Researcher: The target is a bacterial serine acetyltransferase, possibly just one domain of it, and the binder is a nanobody. What are the two sequences, and where do they meet?
Target sequence: MMIHPYNITITPYATLGKNVNILKGATIGISNGKRAGAPTIGNSVYIGINSTIIGGINIGDDVMIAPNTFVNCDIPSHSVVIGNPCKIVSKDNATKQYIYYKV
Starting nanobody sequence: DVQLQESGGGSVQAGGSLTLSCTASGLIHSFIYFGWYRQAPGKERELIATIISKDIPNYKDSVQGRFIITRDNTGDNTKSTVTLQMNRLKPEDTAVYYCNTTDMRTSEETWGQGTRVTVSS

A model of the two together, with the target as the first chain:
């Protein structure tokens, strides 16, 4: 589900779970290099404005990816992810306040 | 509409400190991402510090350990102030510094007008 779909790029090879919110300027892309392939993204994931997620990586459930974040590695469930290079902070209910639900 | 008021710029000698402030008003909720950007003469604008909630700051490597971002919310969620304490300033920190807010639910961005910081040798 895309919220505010301006300038959003998603590879057709990505796998996305339920309640994935993708904000404007976000990129979900493939990599041909170190982590070859496309991302697999779990449930209840917030992908902030201008963030980039690339490669054959696994992103778990309940993950909040802050604006302007670059992700090229596996992300555990229950995480806040921020920065470039990104920092992972463990947090229960990381997405509860940020996900805008639409069915 | 969100409105930003920036303050705290000026001139300082190398090794000195300055504090920048950014107050966002007109907020309808507290889910606001703050970023400090800077643009040096002839350079691209760069993101240098961010804060998501009260306790999750992030810094670009070039300012890590010297700059401290903190956030204070007023109690009714309509106003939030973010402070950038800049320590051990270097001539290469000379730039116009911009506060940016992003509403994490709507994606709406608001930019400050910029405040000039000059660090002399």
């Amino acid at each position: 589900m895309m919220i505010h779909p301006y300038n959003i790029t998603i590879t057709p090879y990505a796998t996305l779970g339920k309640n994935v919110n993708i904000l404007k300027g976000a990129t979900i892309g493939i990599s041909n290099g170190k982590r070859a392939g496309a991302p697999t993204i779990g449930n209840s994931v917030y992908i902030g404005i201008n963030s980039t997620i690339i490669g054959g990586i696994n992103i778990g459930d309940d993950v909040m990816i802050a604006p302007n974040t670059f992700v090229n590695c596996d992300i555990p469930s229950h995480s806040v992810v921020i920065g470039n290079p990104c920092k992972i902070v463990s947090k229960d209910n990381a997405t509860k306040q940020y996900i805008y639900y639409k069915v | 509409d969100v409105q930003l008021q920036e303050s705290g710029g000026g001139s300082v000698q190398a090794g000195g400190s300055l504090t920048l402030s950014c107050t966002a008003s007109g907020l309808i909720h507290s889910f606001i991402y703050f970023g400090w950007y800077r643009q040096a003469p002839g350079k691209e604008r760069e993101l240098i510090a961010t804060i998501i909630s009260k306790d999750i700051p992030n810094y670009k490597d070039s300012v890590q350990g010297r700059f401290i971002i903190t956030r204070d919310n007023t109690g009714d969620n309509t106003k939030s102030t973010v402070t950038l304490q800049m320590n051990r300033l270097k001539p290469e920190d000379t730039a116009v510094y911009y506060c940016n807010t992003t509403d994490m639910r709507t994606s709406e961005e608001t930019w400050g007008q910029g405040t000039r910081v000059t660090v002399s040798s």

Modeller: Residue numbers simply count along each chain, so they don't follow an antibody numbering scheme. No laboratory measurements are involved: the structures and the binding effects are all computational predictions.

The site on the target combines strand residues, including Tyr46, Met64, Ile82 and Lys87, with loop residues such as Lys24, Ile49, Pro67, Asn68, Gln97 and Tyr98. It offers hydrophobic surface edged by polar groups. In the nanobody, CDR1 faces Pro67, Asn68, Gln97 and Tyr98, CDR2 lies near Ile82 and Lys87, and CDR3 reaches Tyr46, Met64 and Ile49. This starting design is the current lead until a variant is predicted to improve on it.

Researcher: The first variant combines Y33A in CDR1, N58S in CDR2 and S107G in CDR3. How does it fare?

Modeller: It is predicted to bind worse, so the current lead stays. Tyr33 packs on the target's Pro67 and hydrogen-bonds to its backbone and to Asn68. Asn58 packs on Ile82, and Ser107 on Lys24. The variant has no reliably predicted placement, so its new contacts can't be read. All three side chains shrink, and lost contact surface is a plausible cause, but the blame can't be divided among them.

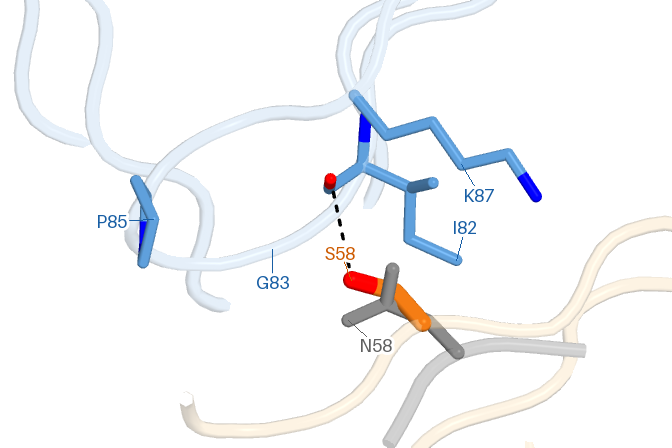
Close-up of N58S near target residues Ile82, Gly83, Pro85 and Lys87, with the old side chain gray, the new one orange and the target blue. These views use one predicted model apiece and draw its polar contacts as dashes; the text goes by what most predictions agree on, which may be fewer bonds.

Researcher: What does F31I do in CDR1?

Modeller: It is expected to reduce affinity greatly, and the current lead is unchanged. Phe31 packs on the target's Gln97 and Tyr98. With Ile31 the model finds no dependable arrangement of the two proteins. Perhaps the smaller, differently shaped side chain fills this spot poorly, though there are no new contacts to test that idea.

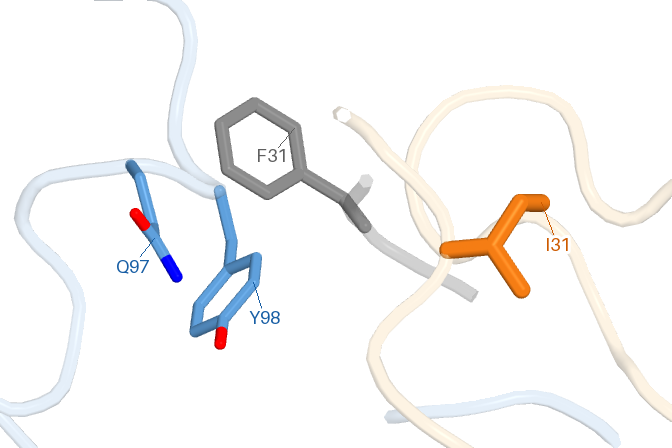
Close-up of F31I beside target residues Gln97 and Tyr98.

Researcher: And F31W, at the same position?

Modeller: This mutation is predicted to be tolerated, with affinity about the same, so Phe31 remains in the current lead. Trp31 still packs on Tyr98 but no longer on Gln97, while the nanobody's Ser30 gains a hydrogen bond to Gln97. Trp is also large and aromatic, which probably helps it keep its hold on Tyr98.

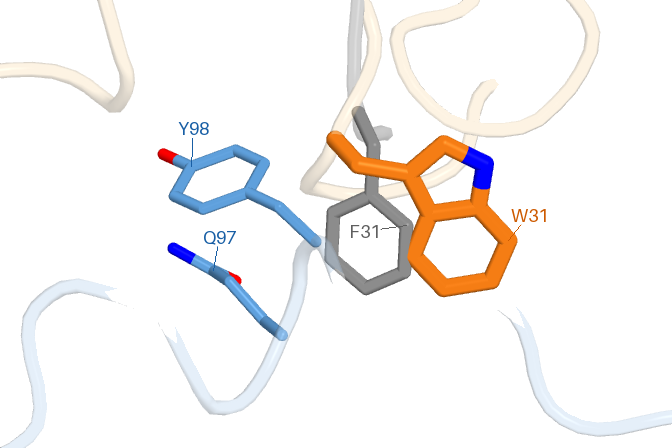
Close-up of F31W beside target residues Gln97 and Tyr98.

Researcher: Moving to CDR2, what happens with T50K?

Modeller: By the model, the variant is far less likely to bind, and it is not carried forward. Thr50 makes only marginal contact with the target's Ile82. Lys50 leaves the complex without a trustworthy pose. Lys is much longer than Thr, so a likely problem is fitting its bulk into a space that suits a small side chain.

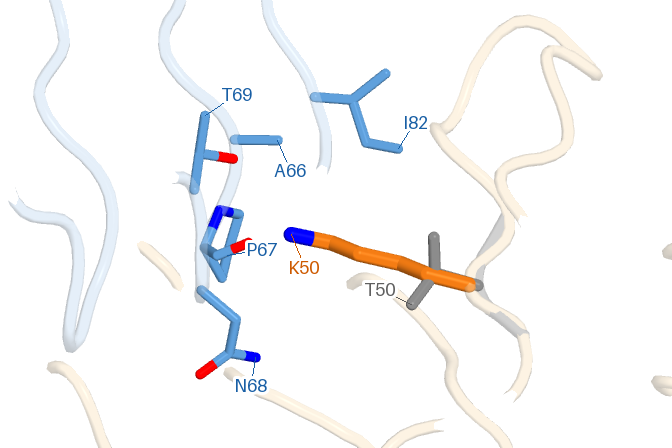
Close-up of T50K, laid onto the earlier design's pose, near target residues Ala66, Pro67, Asn68, Thr69 and Ile82.

Researcher: Does Y33N work in CDR1?

Modeller: It is predicted to be severely damaging, so Tyr33 stays. Tyr33 packs on the target's Pro67, and its side chain hydrogen-bonds to Pro67's backbone and to Asn68. No firm binding mode emerges for Asn33. Asn is polar but much smaller than Tyr, so it probably can't cover the same surface.

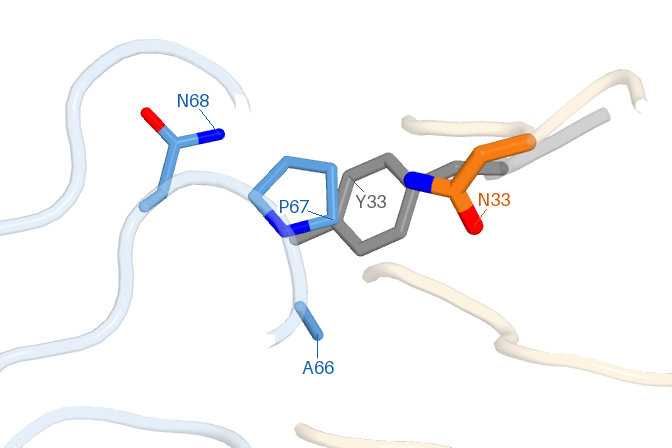
Close-up of Y33N near target residues Ala66, Pro67 and Asn68.

Researcher: What about S107R in CDR3?

Modeller: The mutation is predicted to destabilize the complex strongly, and the current lead keeps Ser107. That serine packs on the target's Lys24. For Arg107 the predicted placement is too uncertain to interpret. Arg is bulky and positively charged, so crowding and repulsion from Lys24 are both reasonable suspects.

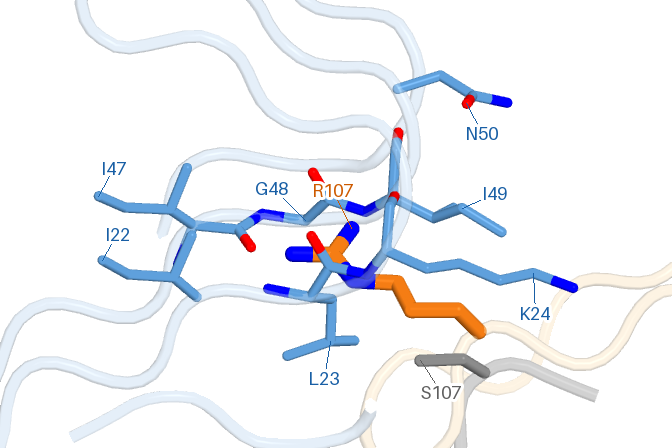
Close-up of S107R, laid onto the earlier design's pose, near target residues Ile22, Leu23, Lys24, Ile47, Gly48, Ile49 and Asn50.

Researcher: Back in CDR2, how about T50I?

Modeller: Affinity is expected to drop sharply, and Thr50 is retained. It only grazes the target's Ile82. Ile50 could in principle add hydrophobic contact there, yet the model can't place the complex with confidence. Ile is larger than Thr, so a shortage of room is again a fair inference.

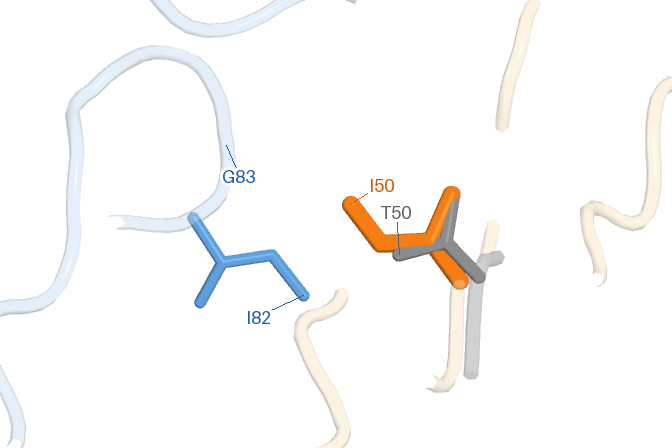
Close-up of T50I near target residues Ile82 and Gly83.

Researcher: What is the effect of T106S in CDR3?

Modeller: Essentially none: the variant is predicted to bind about as well, and the current lead keeps Thr106. Thr106 has slight contact with the target's His4, whereas Ser106 makes a hydrogen bond to His4 through its backbone. The two side chains are similar, both small with a hydroxyl group, which fits the neutral result.

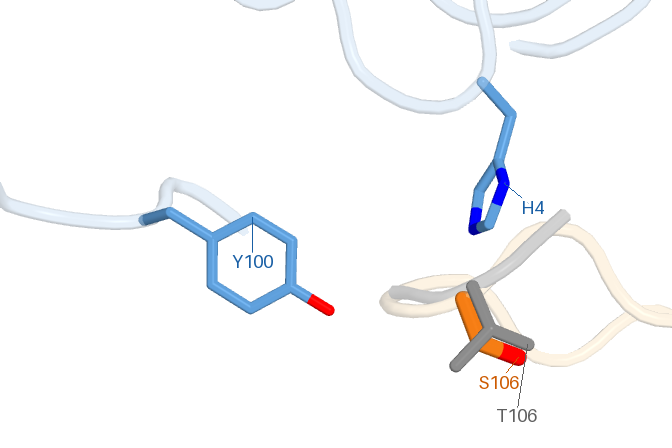
Close-up of T106S near target residues His4 and Tyr100.

Researcher: And S107V, also in CDR3?

Modeller: It is less likely to bind, by the model, so Ser107 remains. Ser107 packs on the target's Lys24, while the Val107 variant gives no pose firm enough to read. Val is bulkier and lacks the hydroxyl group, and either difference could make it a poorer neighbor for this charged residue.

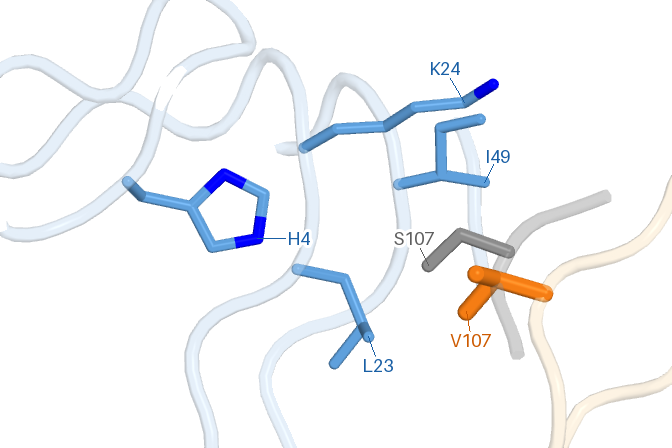
Close-up of S107V near target residues His4, Leu23, Lys24 and Ile49.

Researcher: What does T102V change in CDR3?

Modeller: It is expected to enhance affinity, and the variant becomes the current lead, carrying Val102 forward. Thr102 packs on the target's Ile49; Val102 keeps that contact and adds Pro67. Replacing a hydroxyl group with a methyl group makes the side chain more hydrophobic, which plausibly suits these two nonpolar neighbors.

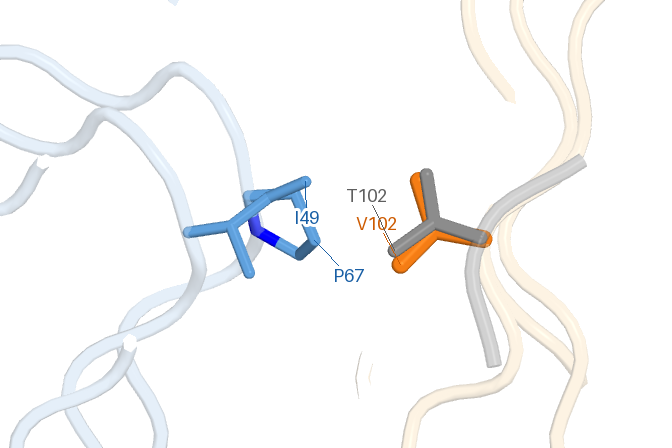
Close-up of T102V near target residues Ile49 and Pro67.

Researcher: With Val102 in place, what does Y33Q do in CDR1?

Modeller: The variant is predicted to bind worse, so the current lead keeps Tyr33. Gln33 still packs on the target's Pro67 but loses the hydrogen bonds Tyr33 makes to Pro67's backbone and to Asn68. The nanobody's Tyr37 also loses its bond to Asn68. Giving up polar links without gaining any packing probably accounts for the decline.

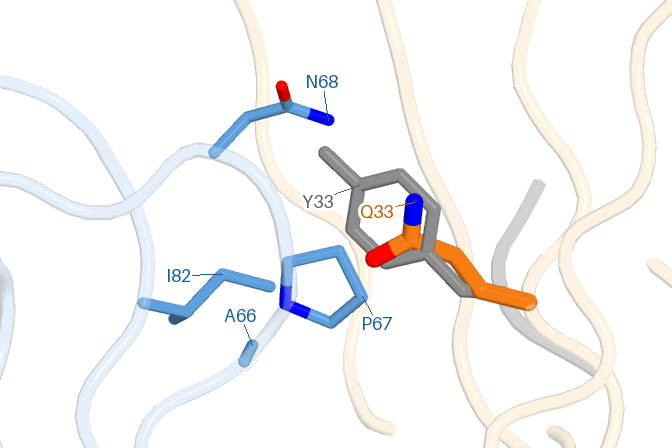
Close-up of Y33Q near target residues Ala66, Pro67, Asn68 and Ile82.

Researcher: How does M104F behave in CDR3?

Modeller: It is predicted to be highly damaging, and Met104 stays. Met104 packs on the target's Tyr46, Met64 and Tyr98, and its backbone hydrogen-bonds to Tyr46. Phe104 yields no settled complex. Phe is hydrophobic too, so polarity isn't the issue; its rigid ring may adapt less well than the flexible Met side chain.

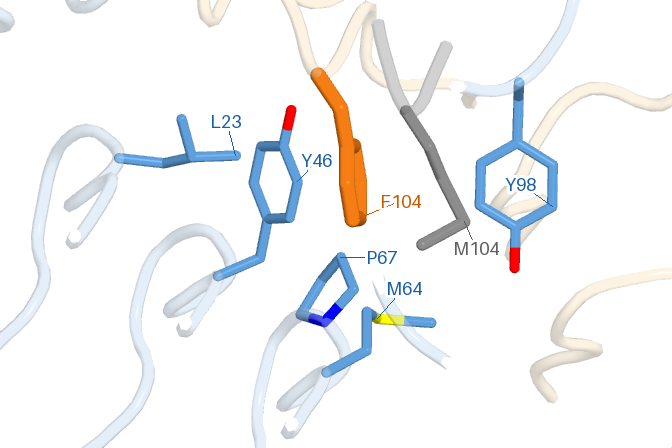
Close-up of M104F near target residues Leu23, Tyr46, Met64, Pro67 and Tyr98.

Researcher: What if F31H, I52A and N58D are combined, across CDR1 and CDR2?

Modeller: Together they are expected to reduce affinity severely, and none is adopted. Phe31 packs on the target's Gln97 and Tyr98, Ile52 on Met64, Ala66 and Ile82, and Asn58 on Ile82. The variant's own contacts are too uncertain to describe. The set removes hydrophobic bulk and adds a negative charge, a plausible joint cause, but no single mutation can be blamed.

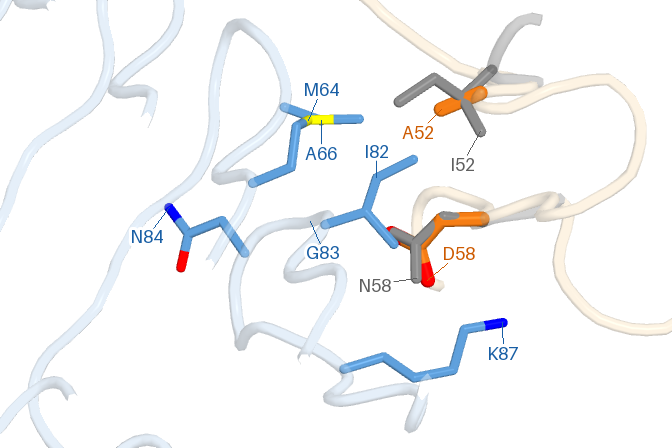
Close-up of N58D and I52A near target residues Met64, Ala66, Ile82, Gly83, Asn84 and Lys87.

Researcher: And Y33F in CDR1 with V102I and S107G in CDR3?

Modeller: The trio is predicted to be tolerated, leaving affinity about the same, so the current lead stands. Phe33 loses Tyr33's hydrogen bonds to the target's Pro67 backbone and Asn68 but packs on Ala66, Pro67 and Ile82. Ile102 keeps Val102's packing on Ile49 and Pro67, and Gly107 has the same marginal contacts as Ser107. Elsewhere, Tyr37 loses its bond to Asn68 and Ile52 its packing on Ala66. Added hydrophobic contact may offset the lost polar links.

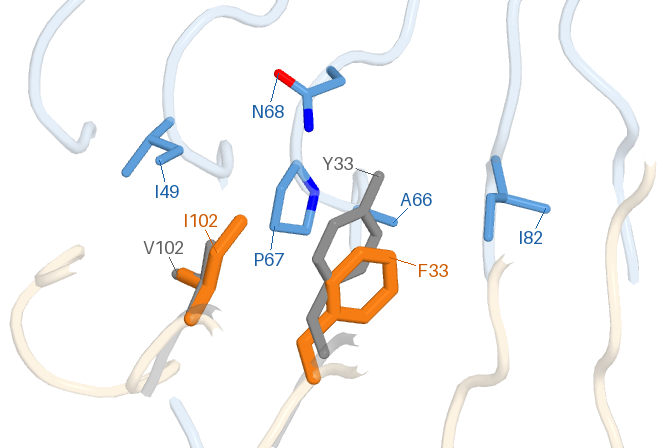
Close-up of Y33F and V102I near target residues Ile49, Ala66, Pro67, Asn68 and Ile82.

Researcher: What does P57K do in CDR2?

Modeller: It is predicted to be advantageous, so Lys57 joins Val102 in the current lead. Both Pro57 and Lys57 make a backbone hydrogen bond to the target's Lys87. Around them, Tyr33 gains packing on Ala66, and Thr50 and Ile56 gain packing on Ile82. Tyr33 loses its bond to Asn68, and Ile52 its packing on Met64 and Ala66. The Lys side chain shows no target contact of its own, so the source of the gain remains unclear.

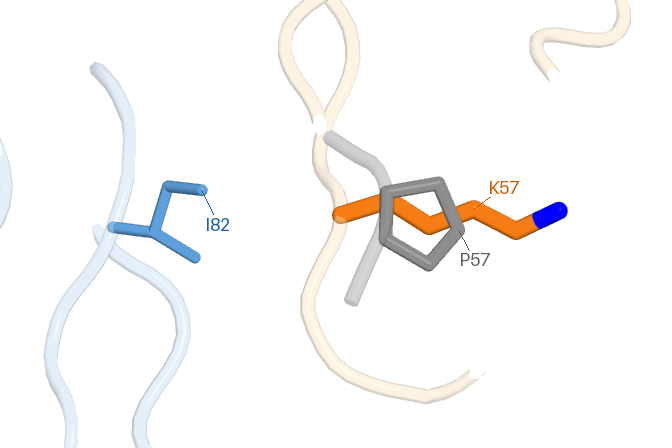
Close-up of P57K near target residue Ile82.

Researcher: On that background, what about I28S and Y33Q in CDR1 together with N58S in CDR2?

Modeller: This variant is more likely to bind, by the model, and becomes the current lead with all three mutations. Position 28 has no steady target contact before or after. Gln33 keeps Tyr33's side-chain hydrogen bond to Pro67's backbone and its packing on Pro67, but loses Ala66 and Ile82. Ser58 keeps packing on Ile82 and a bond to Pro85's backbone, giving up Asn58's other contacts. Asp61 now packs on Pro85, and Arg105 bonds to Gln97's backbone, while Lys57 loses its backbone bond to Lys87. The gain belongs to the set, and these mixed changes don't explain it.

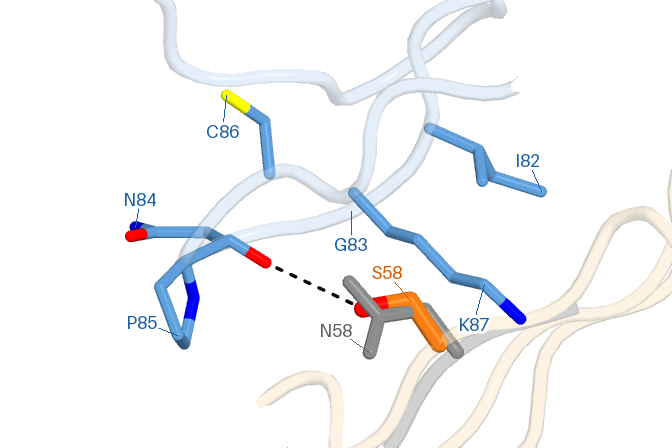
Close-up of N58S near target residues Ile82, Gly83, Asn84, Pro85, Cys86 and Lys87.

Researcher: How about I32Y in CDR1 with M104F and S107G in CDR3?

Modeller: The combination is predicted to destabilize the complex strongly, and the current lead is unchanged. Position 32 has no steady target contact either way. Phe104 keeps Met104's backbone bond to Tyr46 and its packing on Met64, Pro67 and Tyr98, and even adds packing on Tyr46. Gly107 loses only a marginal touch on His4. Lys57 regains its backbone bond to Lys87, while Arg105 loses its bond to Gln97's backbone. These contacts don't account for so large a drop.

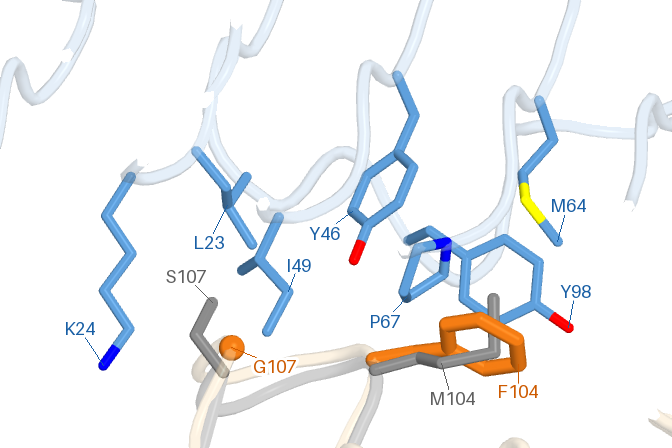
Close-up of M104F and S107G near target residues Leu23, Lys24, Tyr46, Ile49, Met64, Pro67 and Tyr98.

Researcher: And F31L in CDR1?

Modeller: It is predicted to be neutral, so the current lead keeps Phe31. Leu31 still packs on the target's Gln97 and Tyr98, although Arg105 loses its hydrogen bond to Gln97's backbone. Leu is hydrophobic and fairly large, which is probably enough to preserve the packing without an aromatic ring.

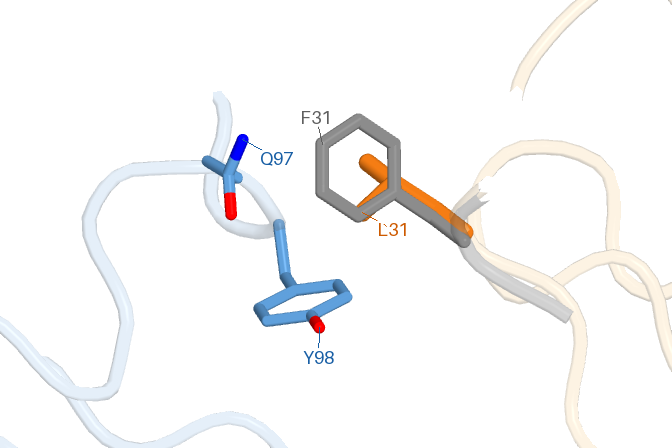
Close-up of F31L near target residues Gln97 and Tyr98.

Researcher: Which design stands at the end?

Modeller: The best design carries I28S, Y33Q, P57K, N58S and T102V, and is predicted to bind far better than the starting nanobody.
Final nanobody sequence: DVQLQESGGGSVQAGGSLTLSCTASGLSHSFIQFGWYRQAPGKERELIATIISKDIKSYKDSVQGRFIITRDNTGDNTKSTVTLQMNRLKPEDTAVYYCNTVDMRTSEETWGQGTRVTVSS

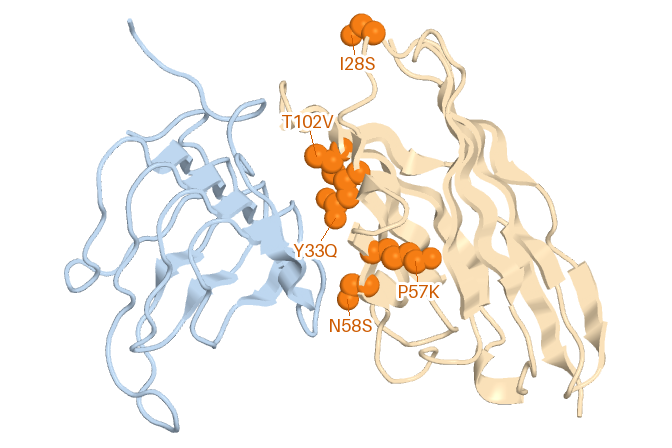
The whole final complex, with the target pale blue, the nanobody pale orange and the side chains that differ from the start shown as orange spheres.

Researcher: So what does this target want from a binder?

Modeller: The predictions favor a hydrophobic core with well-placed polar contacts around it. At position 31, facing Gln97 and Tyr98, Phe, Trp and Leu all serve, but Ile does not. At 102, a compact hydrophobic residue suits Ile49 and Pro67: Val improves on Thr, and Ile is tolerated within a group. Met is favored at 104, since Phe fails alone and again in a combination.

In CDR2, Thr50 is best left small, as both Lys and Ile are damaging. Ile52 and Ile56 supply packing on Ile82; Ala52 appears only in a failed group, so its own effect is unknown. Lys57 is favored, for reasons the contacts don't reveal. Ser58 belongs to the best design, while Asp58 is seen only in that same failed group.

Position 33 depends on its surroundings. Gln is unfavorable alone in an earlier lead yet part of a later improvement, Phe is tolerated in a group, and Asn is damaging. At 107, near Lys24, Arg and Val are best avoided; Gly has mixed results, always alongside other mutations.